Substitutions in a minibinder against an OsmC family protein

The target, an OsmC family protein from Rothia kristinae: MSQPQSSDPVLYRTRVTNRGGIQGTVTADDGLSLRTGPPERTSSGANPEQLLGMAWSTCLAATLEAVLSDQGLDPAQHRPEVCVEVELHRNPDGSYRFEPTAVVAIPGLPNQEVRELTARAHQRCPVSRLLTAQDAVRVPAVESGT

The starting design, an 83-residue minibinder: GAVVFLFLVRDADGRGIIMYIPVDEDFDEDDEETEEEVAESARRFGVSPETVREYARRARRRARRNPWVRRTLARMRRERRRQ

Predicted complex (target, then binder):
Amino acid sequence: MSQPQSSDPVLYRTRVTNRGGIQGTVTADDGLSLRTGPPERTSSGANPEQLLGMAWSTCLAATLEAVLSDQGLDPAQHRPEVCVEVELHRNPDGSYRFEPTAVVAIPGLPNQEVRELTARAHQRCPVSRLLTAQDAVRVPAVESGT
Amino acid sequence: GAVVFLFLVRDADGRGIIMYIPVDEDFDEDDEETEEEVAESARRFGVSPETVREYARRARRRARRNPWVRRTLARMRRERRRQ
Repeated sequence: MSQPQSSDPVLYRTRVTNRGGIQGTVTADDGLSLRTGPPERTSSGANPEQLLGMAWSTCLAATLEAVLSDQGLDPAQHRPEVCVEVELHRNPDGSYRFEPTAVVAIPGLPNQEVRELTARAHQRCPVSRLLTAQDAVRVPAVESGT
Repeated sequence: GAVVFLFLVRDADGRGIIMYIPVDEDFDEDDEETEEEVAESARRFGVSPETVREYARRARRRARRNPWVRRTLARMRRERRRQ
């Protein structure tokens, strides 16, 4: 019963650094770099909404390709396309939230099969899993007065 | 060609729910899911059938407003006609 968590191999690690905040630069260890900007129509920089969309659309597409291959389908003939739309909303308490959605298209397959493949891909996609991680039972108001 | 809308919502308690909405060129945001589809989704996600219907309506409205969806469906129609 030793240290199971410390024995898991790390398959990949990267670090992304922001310098300058919303009007700055994000840089990954391998040199990939993007300018940042606020979520405004006239801004040219990447905003958090776009970065989230890039992360989820890429992860879901890659996972869909793996799911297709597992089913014996050729991803080159059924290339998945993913569009992620991210909305920024304000909660009643004044805080903010993202409401991302993903749309998946897989040409050359019936709708029911695309639905099944997409459900499997969502279950495997690590970004989907992070986005759906359960934390719904946080009840800090129960401790008011303690 | 098929298009599936993967709709992530968070309820007031912060629970993340993924819903799947098929979309085609006859897509209408007022089309309702079957009672069987609603019941399965409600059971799967632990929410009421009314909640499933509301999230599905929101998802359909977002899909209809998304220009990428319209362009993608049109492209798939052209590719089918060439075959």

The site centres on a target strand running from E99 to A105. The binder's first strand pairs with it through backbone hydrogen bonds, and its second strand lies against the target helices bearing A119, H122 and T132. Two binder helices reach across the target's sheet, where nonpolar V103 sits near acidic E81, E85 and E87.

Every structure and change in binding described here is computed rather than measured. Each variant is built on the reference, meaning the best design so far, and compared with it. All substitutions are in the binder.

Y20, on the second strand, rests against the target's A119. Should Y20->E go into the next round of design? It is optional here, as predicted binding seems unaffected. The glutamate keeps the A119 contact and adds a hydrogen bond to the target's H122, a gain perhaps offset by the cost of drawing a charge partly out of water. The starting design remains the reference.

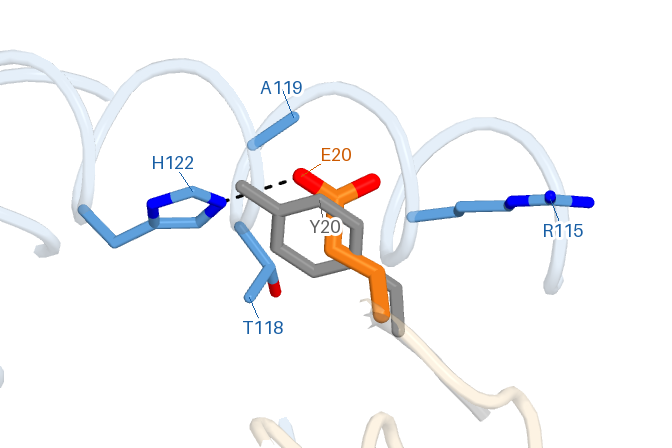
Y20->E beside target R115, T118, A119 and H122, with the old side chain in gray, the new one in orange and target residues in blue. These views use one predicted model apiece and draw its polar contacts as dashes; only those that persist from model to model count as bonds in the text.

While Y20 meets the target's A119, the binder's V69, on the third helix, meets the target's V103. Do Y20->F and V69->Y together leave the binder better or worse off than the reference? Worse, by prediction. The complex cannot be modelled with confidence, so there are no contacts to show whether the lost hydroxyl or the added bulk is responsible.

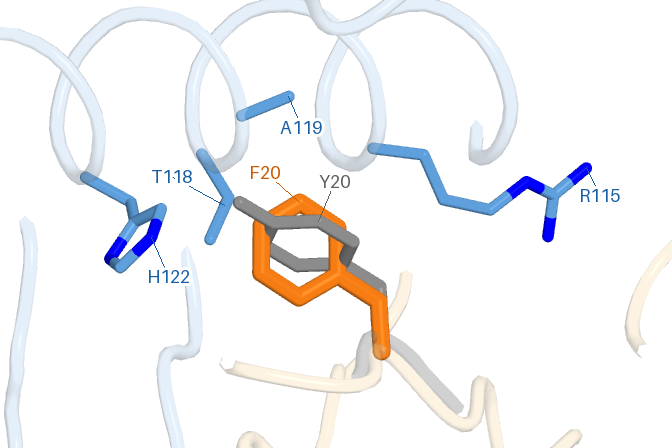
Y20->F with target R115, T118, A119 and H122.

G16, on the second strand, only grazes the target's T132, and M76, on the third helix, lies against the target's A105 and P107. Do G16->P and M76->F favour binding or disfavour it? They are predicted to favour it greatly. Proline settles against the target's T132 and Q134, while phenylalanine keeps methionine's partners. Both new residues are less flexible than the old ones and may pay less to hold a bound shape, though their contributions cannot be separated. Both are carried forward in the new reference.

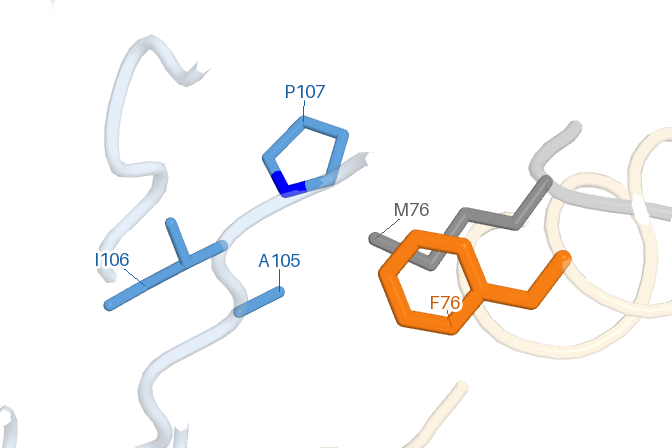
M76->F with target A105, I106 and P107.

The binder's P16 now sits against the target's T132 and Q134. Is P16->Q worth taking forward? It is optional, with computed binding about unchanged. Glutamine donates a hydrogen bond to the backbone of the target's L131, and its own backbone bonds to the target's Q134. These polar contacts apparently make up for the lost packing. The reference keeps proline.

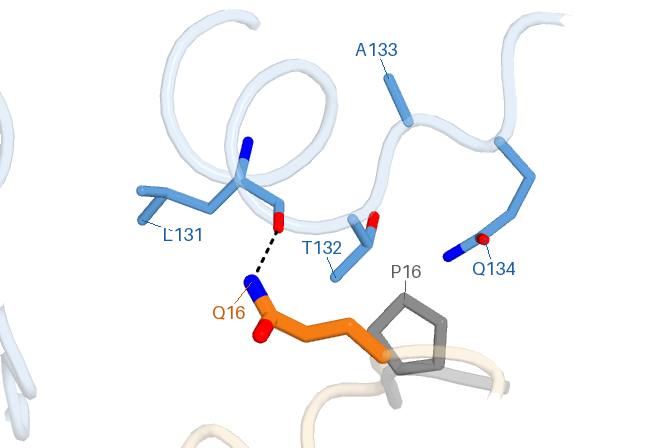
P16->Q with target L131, T132, A133 and Q134.

On the first strand, F7 covers the target's T101, and L8 touches the target's P100 and L131. Is binding better or worse with F7->V and L8->I? It is predicted to be worse. Valine finds no lasting partner, while isoleucine turns to the target's W56, H122 and T132. Either the missing ring or the rearranged packing could be the cause, and this pair alone cannot say which.

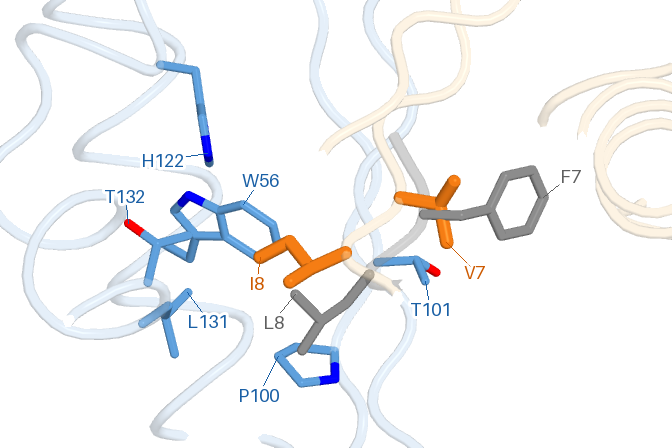
F7->V and L8->I with target W56, P100, T101, H122, L131 and T132.

R15, on the second strand, brushes the target's Q134, and E25, in a binder loop, brushes the target's N111. Do R15->M and E25->K favour binding or disfavour it? They strongly disfavour it in the prediction. Methionine leans on Q134, and lysine makes no consistent contact with the target. These small changes do not explain so large a loss.

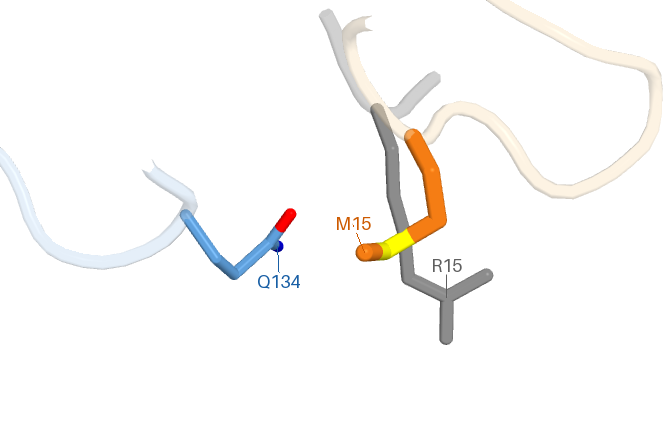
R15->M with target Q134.

V4, on the first strand, pairs its backbone with the target's V104 and sets its side chain against the target's V114 and T118. Its neighbour F5 covers the target's V103. Should V4->E and F5->S go into the next round? No, they are expected to undermine binding. Glutamate keeps valine's contacts and adds a salt bridge to the target's R115, but serine scarcely reaches the target's A102 and V103. The new charge pair probably fails to repay the loss of two nonpolar side chains.

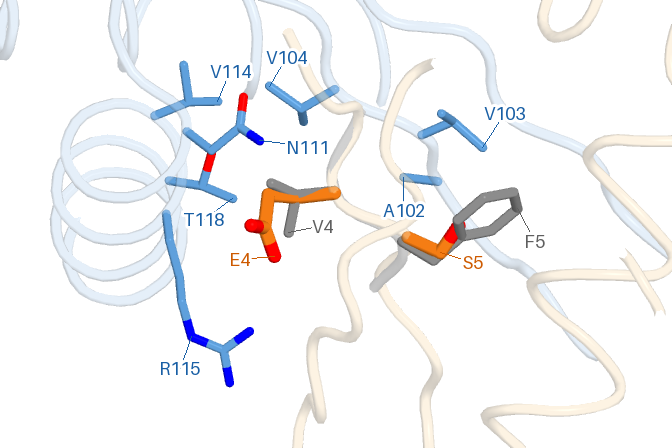
V4->E and F5->S with target A102, V103, V104, N111, V114, R115 and T118.

The ring of the binder's F7 lies over the target's T101. Does F7->Q alone leave binding better or worse than in the reference? Worse, as modelled. Glutamine makes only glancing contact with T101, and the binder's L8 slips off the target's L131. Since valine also lost hold of T101, a large nonpolar side chain seems to suit position 7.

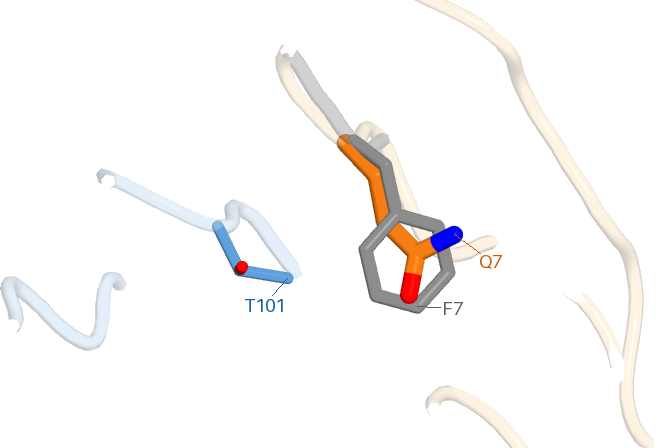
F7->Q with target T101.

P22, on the second strand, rests on the target's R115. Does P22->Y favour binding or disfavour it? Neither, the prediction suggests. Tyrosine rests on the same arginine, while some packing elsewhere lapses, including that of the binder's I18 on the target's S128. There seems to be room for a larger ring but no net reward, and proline stays.

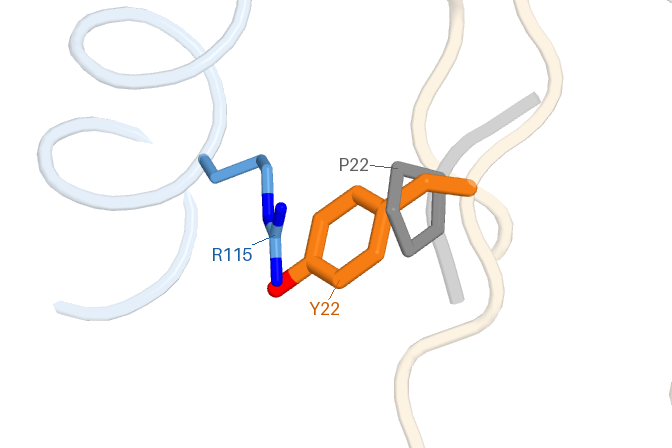
P22->Y with target R115.

The binder's L8 fits against the target's P100 and L131. Should L8->I be taken forward by itself? It is optional, since modelled binding holds level. Isoleucine, equal in size and similarly nonpolar, keeps both partners. This points to F7->V, alone or in combination, as the likelier source of the loss when the two were paired. The reference keeps leucine.

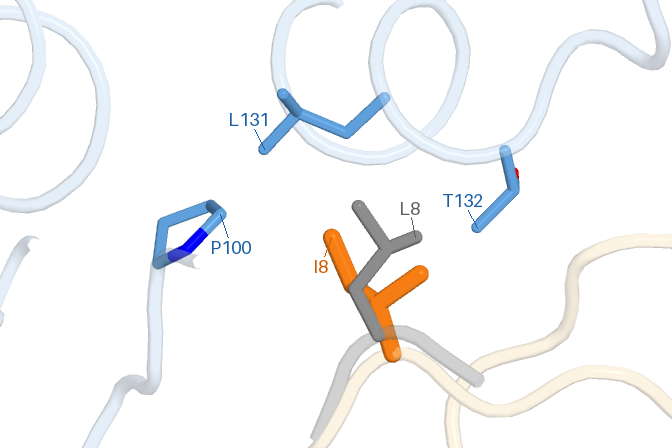
L8->I with target P100, L131 and T132.

The binder's F5 covers the target's V103, and T72, on the third helix, lightly touches the target's E81 and A105. Is the binder better or worse off with F5->S and T72->N? Far worse, by prediction. Asparagine gains contact with A105, but serine nearly loses V103, and the binder's V3 comes off that residue too. Both variants containing F5->S fare poorly, which suggests that covering V103 matters, although neither tests that substitution alone.

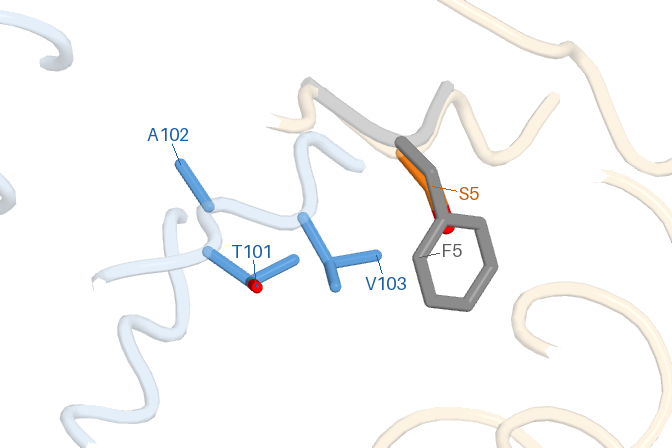
F5->S with target T101, A102 and V103.

R75, on the third helix, forms a salt bridge with the target's E81. Does R75->P favour binding or disfavour it? It is computed to disfavour it. The bridge disappears, the binder's V69 leaves the target's V103, and the binder's F76 leaves the target's A105 and P107. Proline lacks the backbone amide hydrogen that a helix relies on, so it probably distorts this one and unseats its neighbours.

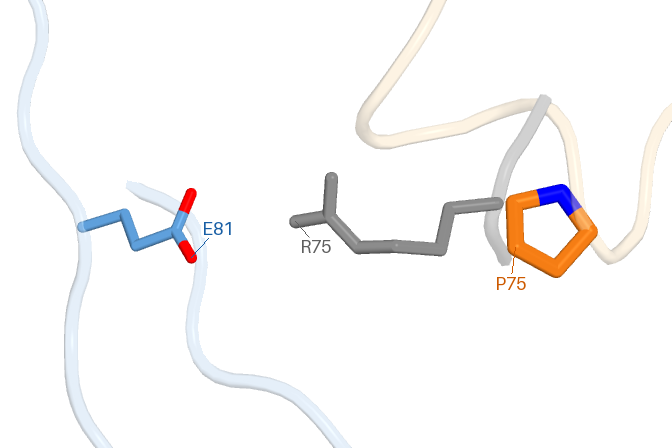
R75->P with target E81.

I18, on the second strand, nestles among the target's W56, H122, S128 and T132. Should I18->V go into the next round? No, it is predicted to weaken binding severely. Of those partners valine keeps only H122, and the binder's first strand also sheds contacts. Valine is just one carbon smaller, so this hollow appears to need a side chain long enough to fill it.

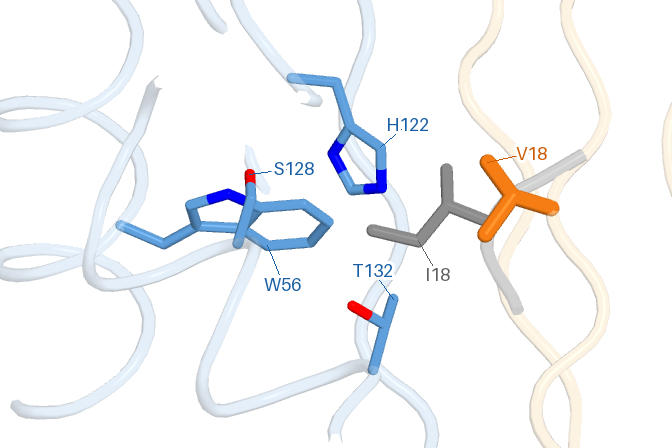
I18->V with target W56, H122, S128 and T132.

The binder's P16 touches both T132 and Q134 of the target. Does P16->Y leave binding better or worse? Worse, according to the prediction. Tyrosine holds T132 but loses Q134, and the binder's I18 parts from the target's S128. Proline and glutamine each engage Q134 in their own way, and the bulky aromatic ring may fit this corner too poorly to allow that.

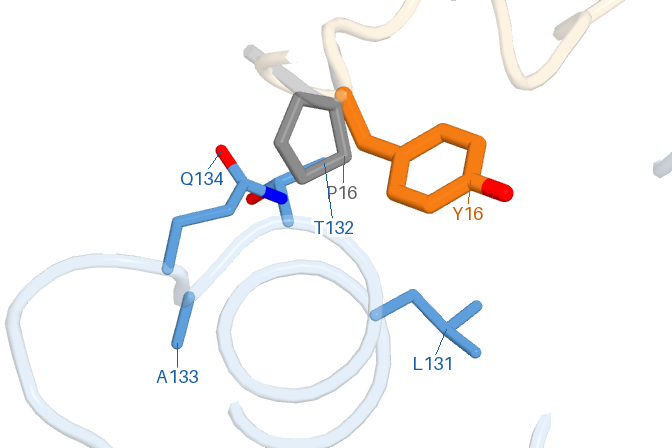
P16->Y with target L131, T132, A133 and Q134.

The binder's L8 meets the target's P100 and L131, while G14, on the second strand, skims the target's Q134. Do L8->W and G14->T favour binding or disfavour it? They are expected to disfavour it heavily. Tryptophan moves over to the target's E99 and hydrogen-bonds with it, threonine has no stable partner, and the whole binder shifts on the target. Tryptophan may be too big for a space that accepts leucine or isoleucine, but losing glycine's flexibility could also contribute.

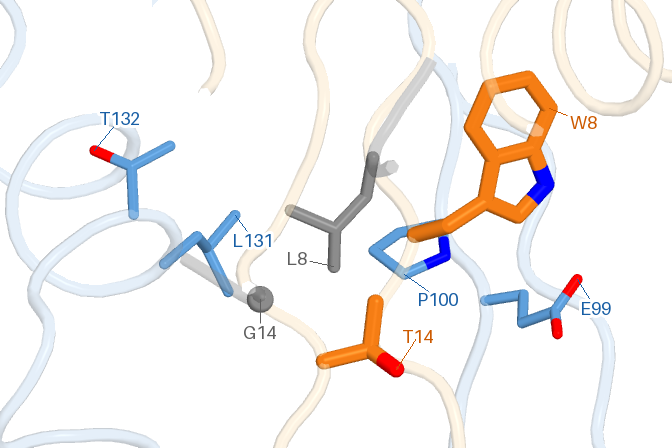
L8->W and G14->T with target E99, P100, L131 and T132.

In the reference, which carries P16 and F76, Y20 still rests against the target's A119. Should Y20->E be taken forward on this background? Yes, it is predicted to boost binding, and this variant becomes the reference. Glutamate keeps A119 and both touches and hydrogen-bonds to the target's H122, whose ring is a plausible partner for a carboxylate. The same bond formed in the starting design without a clear gain. The benefit therefore seems to depend on the rest of the binder, in a way the contacts do not explain.

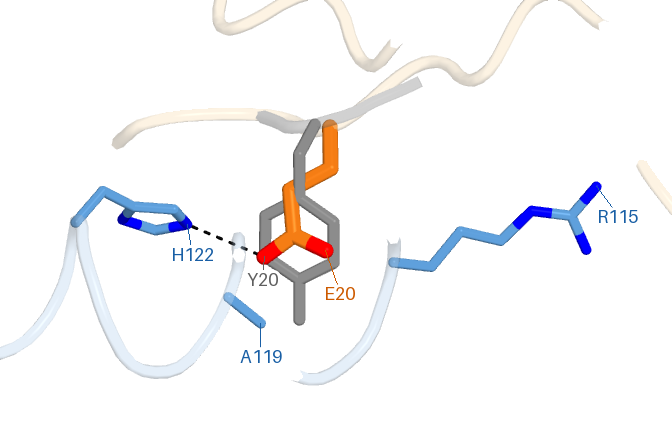
Y20->E with target R115, A119 and H122.

I17, on the second strand, has only marginal contact with the target's T132. Is binding better or worse with I17->T? Neither, as computed binding looks about equal. Threonine is just as marginal, and its branched shape also suits a strand, so the interface probably asks little of this side chain. The reference keeps isoleucine.

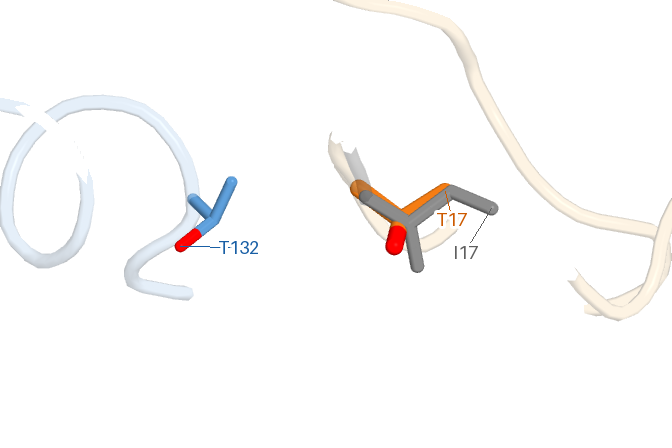
I17->T with target T132.

The binder's R75 pairs its charge with the target's E81. Does R75->K favour binding or disfavour it? Neither, it seems from the prediction. Lysine keeps the positive charge but hardly reaches E81, so the salt bridge itself looks dispensable. That supports the reading that proline's cost here came mainly from disturbing the helix. Arginine stays.

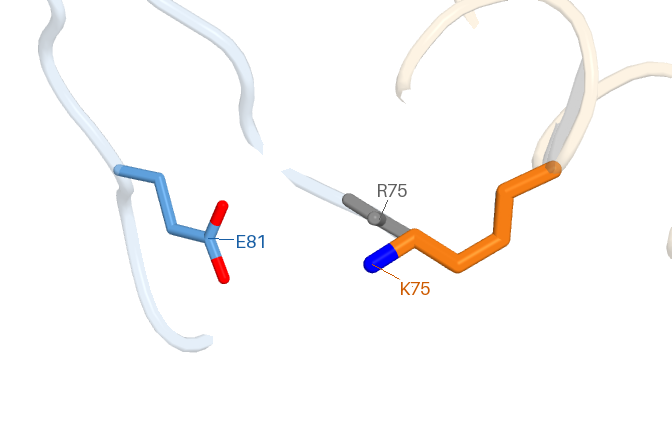
R75->K with target E81.

The best design overall carries G16->P, Y20->E and M76->F. It is predicted to bind far better than the starting design, and its interface is modelled with confidence.

Its sequence: GAVVFLFLVRDADGRPIIMEIPVDEDFDEDDEETEEEVAESARRFGVSPETVREYARRARRRARRNPWVRRTLARFRRERRRQ

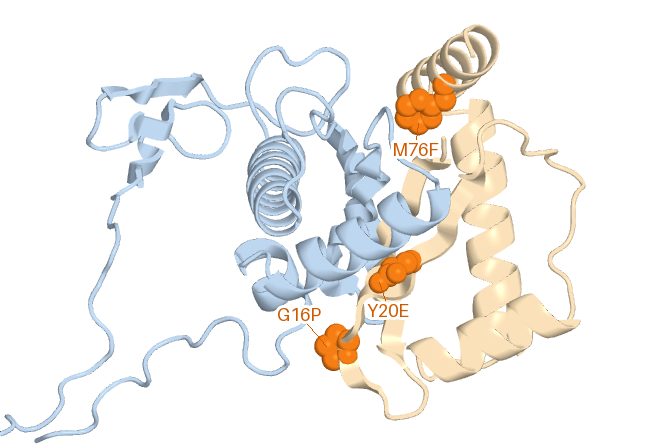
The whole final complex, with the target in pale blue, the binder in pale orange and the side chains that differ from the start as orange spheres.

For this target, the predictions favour a binder strand that pairs with the backbone of the target's A102 and V104 and carries nonpolar side chains on both faces. On one face, the binder's F5 and F7 cover the target's V103 and T101. On the other, the binder's V4 and L6 meet the target helix around T118, and leucine or isoleucine at position 8 fits against the target's P100 and L131.

On the second strand, they favour isoleucine at position 18 to fill the hollow by the target's H122 and T132, and proline or glutamine at 16 to engage the target's Q134. With the binder's P16 and F76 in place, they also favour glutamate at 20, bonded to the target's H122. Among the binder's helices, R62 pairs with the target's E85 and E87 and W68 lies on the target's sheet, though neither is varied here. The favoured third helix is unbroken, with arginine or lysine at 75 and phenylalanine at 76 against the target's A105 and P107.

The predictions argue against shortening the binder's I18, trading its first-strand rings for small or polar side chains, and placing tyrosine at 16 or proline at 75. They also disfavour L8->W with G14->T, R15->M with E25->K, and Y20->F with V69->Y, each judged only as a pair.